Student: The surface this binder covers is a patch of strands and neighbouring loops on an AidA/PixA family protein from Xenorhabdus bovienii.

The target is: MSNTFNILIGIDVDAIAEYNQFSSNMQAPKLIDPTLNPIHMLTYNGKSVTDNYASSITVSPVSKDDVILWSGVSLSPVNSPYSALITSFKADDPLIISYNLDSLLSVQGSKPVPYSDAGGNRTVTMVPFNYWQATVKAAPDSPVNIGYTGKFTLYNKDKLLGYCQWKYTLILKSN

The starting design, a helical minibinder of 72 residues, is: VAYYNFIDFSKLSPQDQKGYKKMILEDLKDLNKMLKEVDPSTEQGKERERHILENIRISEDALERVEKAMAQ

A model of the two together, with the target as the first chain:
Amino acid sequence: MSNTFNILIGIDVDAIAEYNQFSSNMQAPKLIDPTLNPIHMLTYNGKSVTDNYASSITVSPVSKDDVILWSGVSLSPVNSPYSALITSFKADDPLIISYNLDSLLSVQGSKPVPYSDAGGNRTVTMVPFNYWQATVKAAPDSPVNIGYTGKFTLYNKDKLLGYCQWKYTLILKSN
Amino acid sequence: VAYYNFIDFSKLSPQDQKGYKKMILEDLKDLNKMLKEVDPSTEQGKERERHILENIRISEDALERVEKAMAQ
């Protein structure tokens, strides 16, 4: 039975917007100033170690056919108009990842979001959700460091503000 | 590539339309390479093949839509 490792990417969209950390050119997205520390990665199954401070995440122990899922959410105050949509998630050196990990595929799904209406009735709304998926092709003999660049678009309500990117390291370990 | 479904290319600048077209073409090249390499004989391989094919279909639709927008 393969395991699934879930990684949640939190994007502090208000900080990014307020400090103008976006560009108007899709071909030249703004590399987020790391001193703002606006990107946070975490997992929840106890098999991964995240070091947001160093912009890395360790996924262990991995075995062949295990699945890694990344998803993103906007971190914002209540009623903030800002949001982000991750548009690209690619390894910096595709030759490095071809042995241990498949290339990431963008997958669209949905999540149930429960809500209690004013009458106390429980309802569930299915909200569209985008994530990235990769499968472990081979467990590494020793830790493997894979550099990634993520790109996202920044919005104010329905208005596109601009284009952003950040870099991080995925560390795969079989122990 | 699934996020292409959320983009209205007609509302983008000509520069961004061109940039997206380039990106879509690169995605299709990468996806077709992945499709040739996937092993559909396993359950994991079948699932991955399905996702690759879905990404190709979304990207081909997006290419058509961005080209239409650029022709305006």

Tutor: The structures and outcomes we discuss are computed predictions, plausible but unconfirmed by measurement. Each trial makes one replacement in the working design, the best binder so far.

Student: Asp16, in the binder's second helix, rests against target Tyr163 and hydrogen-bonds to it. Which way does affinity move with aspartate 16 to tryptophan?

Tutor: Sharply downward, in the prediction. No reliable binding arrangement emerges, perhaps because the large ring cannot fit where the short polar group sits.

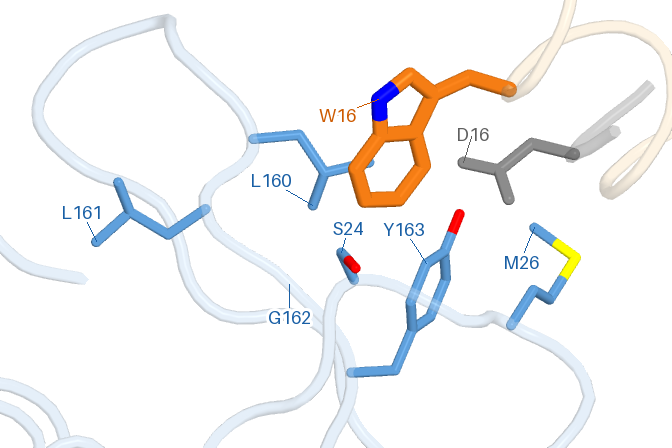
Aspartate 16 to tryptophan, with the old side chain gray, the new one orange, and target residues including Met26 and Tyr163 blue. In every panel, a dashed line is a polar contact in that particular model; the text follows the consensus of the predictions, so the two can differ.

Student: Binder Asp27 forms a salt bridge with target Lys90. If I order aspartate 27 to tyrosine, should I expect better or worse binding?

Tutor: Expect much worse. The binder's placement becomes uncertain, which suggests that the negative charge opposite the lysine matters, or that the ring is too bulky.

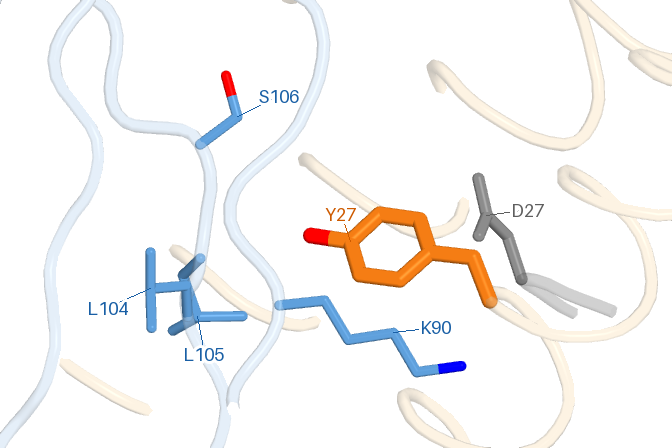
Aspartate 27 to tyrosine, near target Lys90, Leu104, Leu105 and Ser106.

Student: Binder Met23 lies against target Met26. Does methionine 23 to glycine enhance binding?

Tutor: No, it reduces predicted binding. Glycine keeps no lasting contact, and binder Asp27 loses its salt bridge, although binder Gln44 gains a hydrogen bond to target Ser2. Glycine probably costs both hydrophobic packing and helix stability.

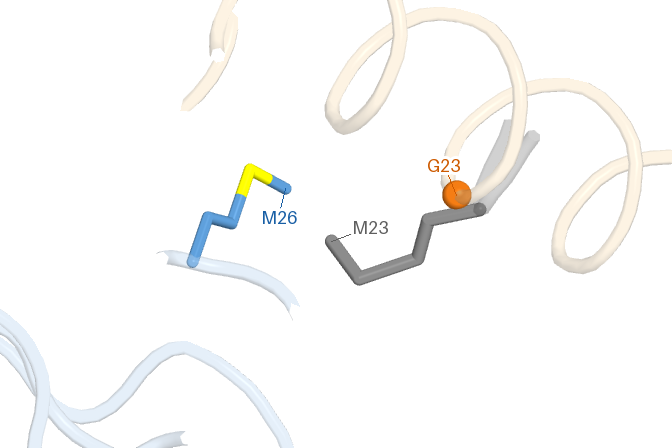
Methionine 23 to glycine, beside target Met26.

Student: In the first helix, binder Ala2 touches target Gln108 and makes a backbone hydrogen bond to target Ser106. Is binding better with alanine 2 to leucine?

Tutor: No, it is predicted to be about the same, so alanine stays. Leucine touches target Ser106, Val107, Gln108 and Asn130, but the backbone bond disappears, possibly cancelling the benefit.

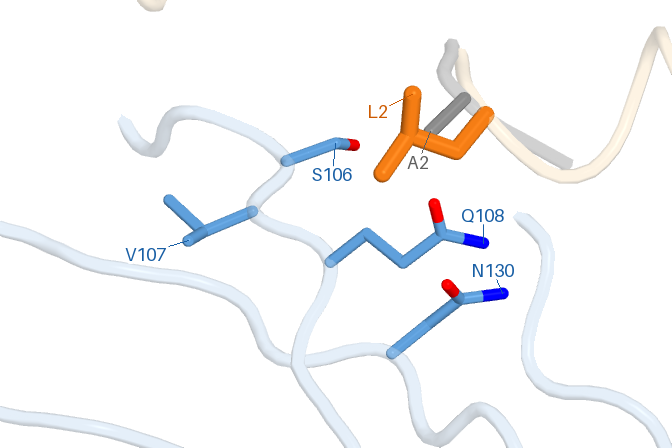
Alanine 2 to leucine, with target Ser106, Val107, Gln108 and Asn130.

Student: Could changing that same alanine 2 to arginine boost binding?

Tutor: No, modelled binding falls. Arginine lies against target Ser88, close to target Lys90 and Lys151, where the positive charges probably repel.

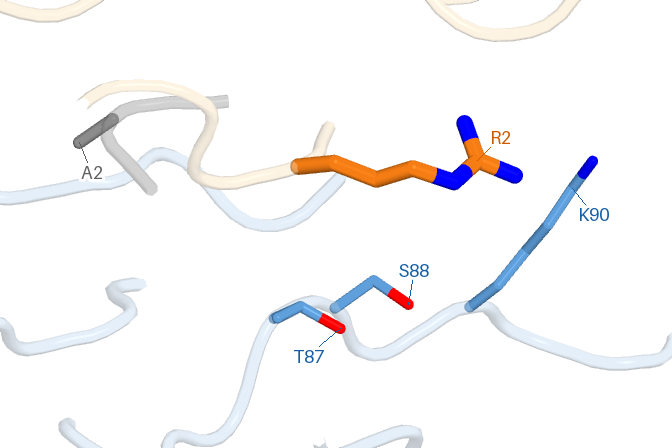
Alanine 2 to arginine near target Thr87, Ser88 and Lys90, with the old binder overlaid on the new pose.

Student: Gln44, in the binder's third helix, touches target Asp65. Where does affinity go with glutamine 44 to arginine?

Tutor: Downward, by prediction. Arginine hydrogen-bonds to target Ser2 and the backbone of target Asp65, and touches target Val67. These added contacts do not explain the decline.

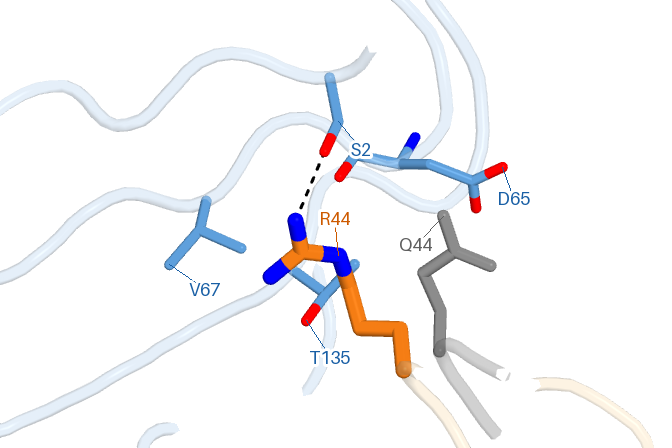
Glutamine 44 to arginine, with target Ser2, Asp65 and Val67.

Student: Leu12, in a binder loop, only grazes target Leu160. Would leucine 12 to tryptophan bind better or worse than the working design?

Tutor: Worse; predicted binding drops. The complex has no dependable arrangement, so crowding by the larger ring is only a guess.

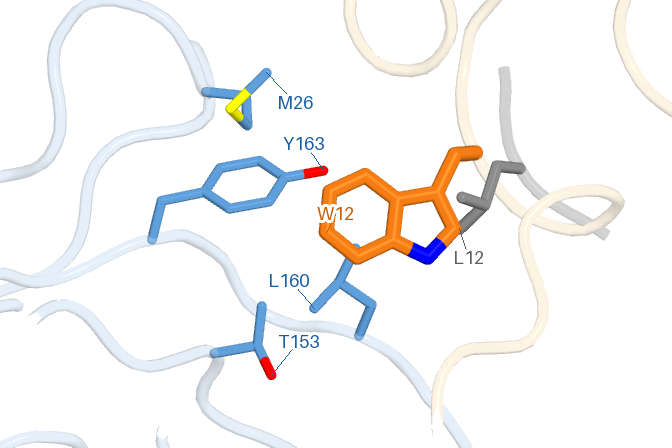
Leucine 12 to tryptophan, near target Met26, Thr153, Leu160 and Tyr163.

Student: Binder Arg48 lies against target Asp102 and Leu105, forms a salt bridge with that aspartate, and hydrogen-bonds to the backbone of target Ser103. Does arginine 48 to tyrosine enhance binding?

Tutor: No, it greatly reduces computed binding. The binder finds no convincing position, probably because tyrosine cannot reproduce arginine's charged, hydrogen-bonding tip.

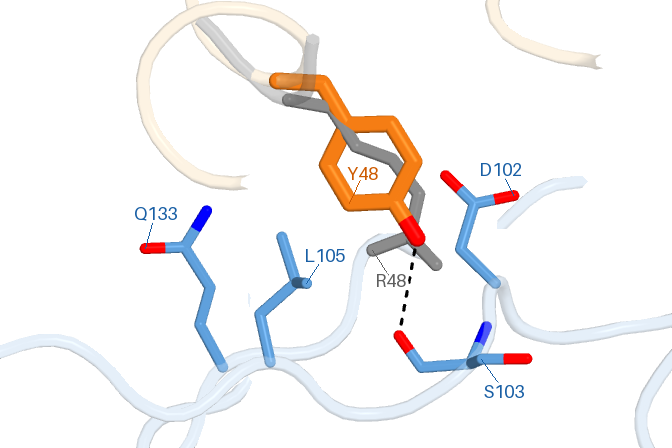
Arginine 48 to tyrosine, with target Asp102, Ser103 and Leu105.

Student: Tyr20, in the binder's second helix, leans on target Met26. Does the design bind better with tyrosine 20 to tryptophan?

Tutor: Yes, better in the prediction, and Trp20 enters the working design. It touches target Met26, Thr87 and Tyr163, so the broader ring seems to cover this surface more fully. Binder Met23 also gains contact with target Ser88, and binder His51 with target Leu105.

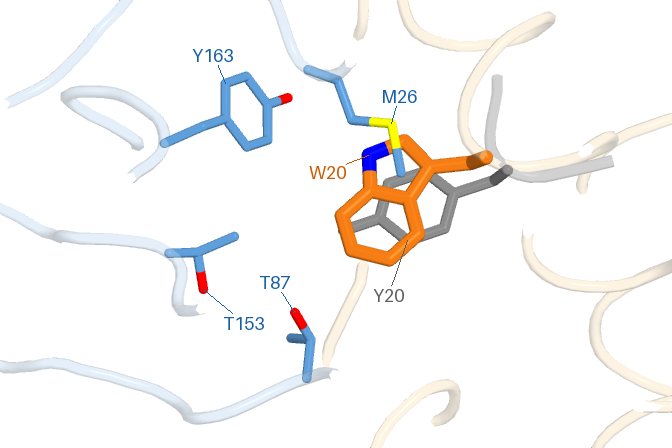
Tyrosine 20 to tryptophan, with target Met26, Thr87, Thr153 and Tyr163.

Student: His51, in the binder's third helix, sits against target Leu105 and Val107. Could histidine 51 to glutamine boost binding?

Tutor: No, binding is expected to stay level, and histidine remains. Glutamine hydrogen-bonds to target Gln133, apparently an even trade for the lost packing.

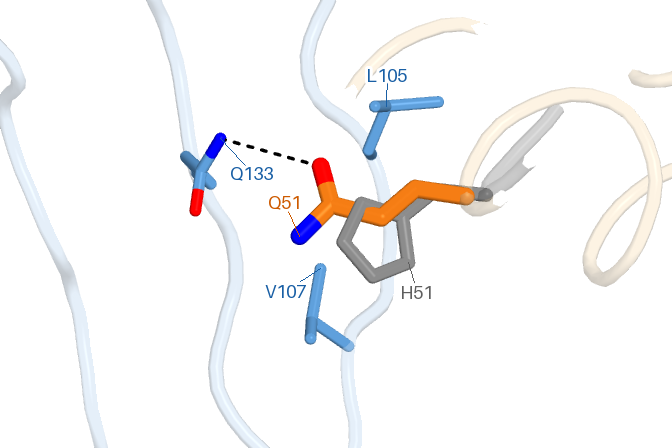
Histidine 51 to glutamine, with target Leu105, Val107 and Gln133.

Student: Binder Arg48 still engages target Asp102, Ser103 and Leu105. Which way does affinity move with arginine 48 to phenylalanine?

Tutor: Steeply downward, as modelled. Phenylalanine keeps contact with target Leu105 but loses the salt bridge and the backbone hydrogen bond. Hydrophobic contact alone seems insufficient here, even with new polar contacts elsewhere.

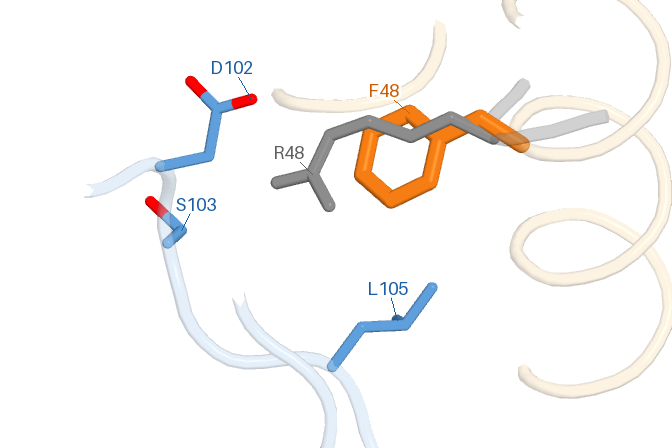
Arginine 48 to phenylalanine, with target Asp102, Ser103 and Leu105.

Student: Met34, in the binder's second helix, now just brushes target Ser103, Leu104 and Leu105. If I order methionine 34 to tyrosine, is binding better or worse?

Tutor: Neither; the prediction is about the same, so methionine stays. Tyrosine hydrogen-bonds to target Ser103 and lies against it and target Leu105. Binder His51 loses its contact with that leucine, which may offset the gain.

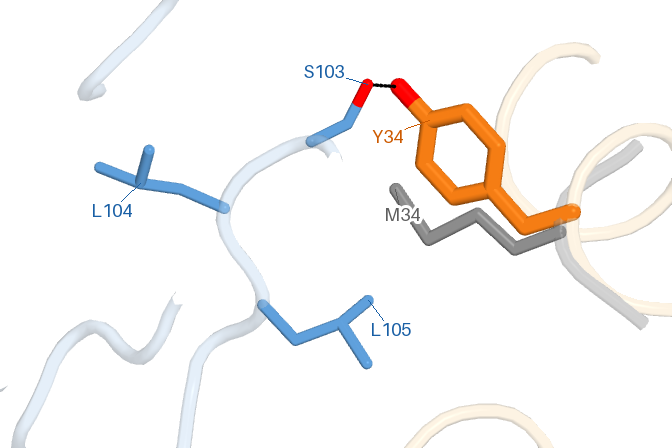
Methionine 34 to tyrosine, with target Ser103, Leu104 and Leu105.

Student: Binder Lys18, in the same helix, has no lasting contact with the target. Does lysine 18 to alanine enhance binding?

Tutor: Yes, it enhances predicted binding, and Ala18 joins Trp20 in the working design. Alanine makes no lasting contact either, so the interface offers no explanation. Its strong preference for helices might help steady the binder.

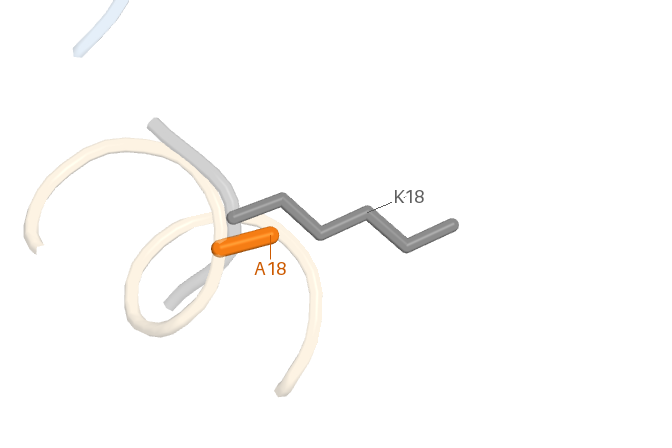
Lysine 18 to alanine, with no target residue near enough to draw.

Student: Binder Asp16 now hydrogen-bonds to the backbone of target Met26, besides touching and bonding to target Tyr163. Is binding better with aspartate 16 to asparagine?

Tutor: Yes, computed binding is better, and Asn16 is carried forward. It hydrogen-bonds to the backbones of target Ser24 and Met26 and rests against that methionine, while binder Phe6 gains contact with target Tyr155. Asparagine keeps aspartate's size, unlike tryptophan, and adds a hydrogen-bond donor, which probably suits this loop's backbone.

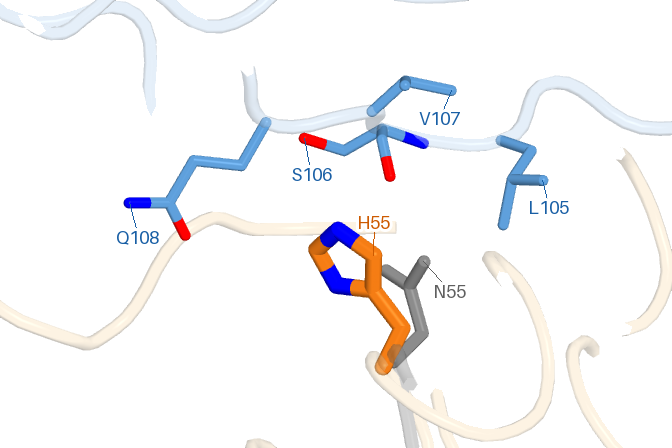
Aspartate 16 to asparagine, with target Ser24, Asn25, Met26 and Tyr163.

Student: Binder Asn55, in the third helix, hydrogen-bonds to the backbone of target Ser106. In the trial just before that one, with Asp16 still in the working design, could asparagine 55 to histidine boost binding?

Tutor: No, predicted binding falls greatly, which is why Asn55 remains. No trustworthy arrangement emerges, perhaps because the ring cannot match the smaller amide's bonding geometry.

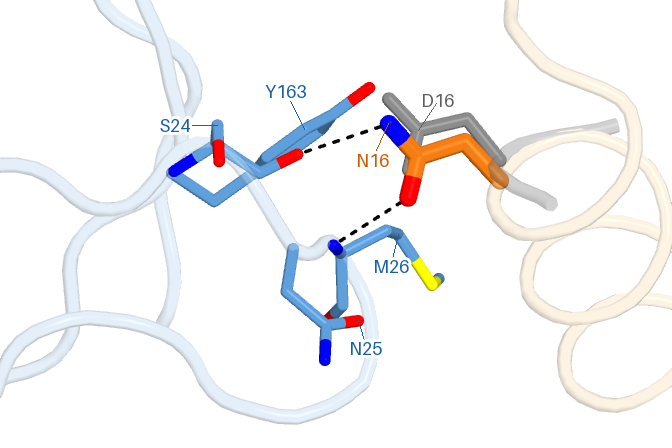
Asparagine 55 to histidine, with target Leu105, Ser106, Val107 and Gln108.

Student: With Asn16 in place, binder Arg48 keeps its salt bridge to target Asp102 and its bond to the backbone of target Ser103. Where does affinity go with arginine 48 to alanine?

Tutor: Far downward, in the prediction. Alanine scarcely reaches target Leu105, and binder Tyr3 loses contact with target Trp132. Since small and aromatic replacements all fare badly, losing arginine's polar interactions is the likely common cause.

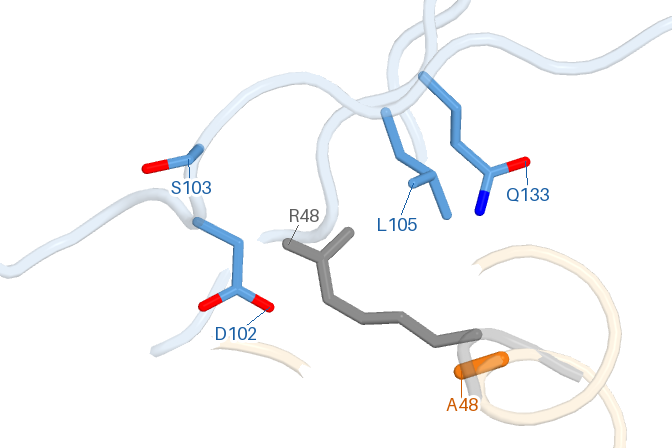
Arginine 48 to alanine, with target Asp102, Ser103, Leu105 and Gln133.

Student: Lys36, in the binder's second helix, makes no persistent target contact. Would lysine 36 to arginine bind better or worse?

Tutor: Neither; modelled binding is about the same, and lysine stays. Arginine also makes no persistent contact and keeps the same charge, which probably explains the level result.

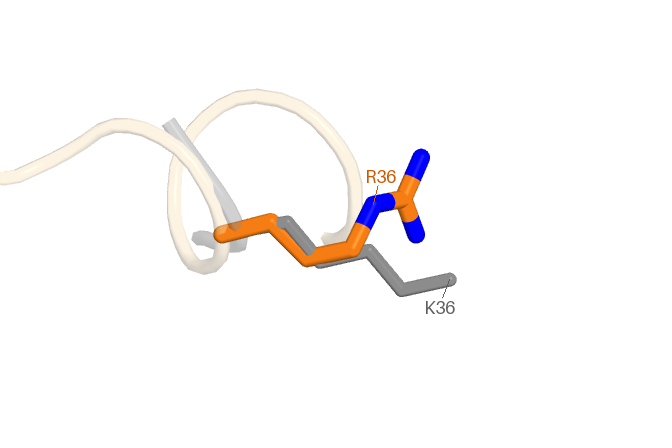
Lysine 36 to arginine, with no target residue near enough to draw.

Student: Which design comes out best overall?

Tutor: The one combining tyrosine 20 to tryptophan, lysine 18 to alanine and aspartate 16 to asparagine, which is predicted to bind far better than the start.

Its sequence is: VAYYNFIDFSKLSPQNQAGWKKMILEDLKDLNKMLKEVDPSTEQGKERERHILENIRISEDALERVEKAMAQ

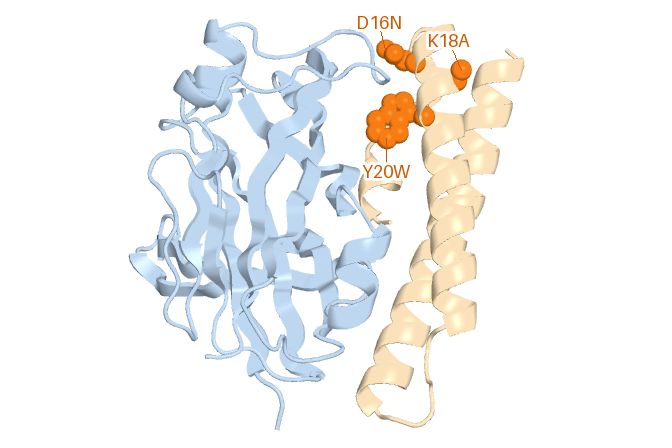
The final complex, with the target pale blue, the binder pale orange and the changed side chains as orange spheres.

Student: What does this target want from a binder?

Tutor: The predictions favor a broad aromatic ring at binder position 20 and a hydrophobic side chain at 23, both against target Met26. They favor small amides at 16 and 55 to bond with the target's backbone, an acid at 27 facing target Lys90, and arginine at 48 facing target Asp102 and Ser103. Binder Tyr3, Phe6 and Ile52 add packing and binder Asp30 another salt bridge, though no trial tests them.

They disfavor rings at 12, 16, 27, 48 and 55, alanine at 48, glycine at 23, and arginine at 2 or 44. Extra contacts alone do not ensure better predicted binding, especially when existing ones are lost.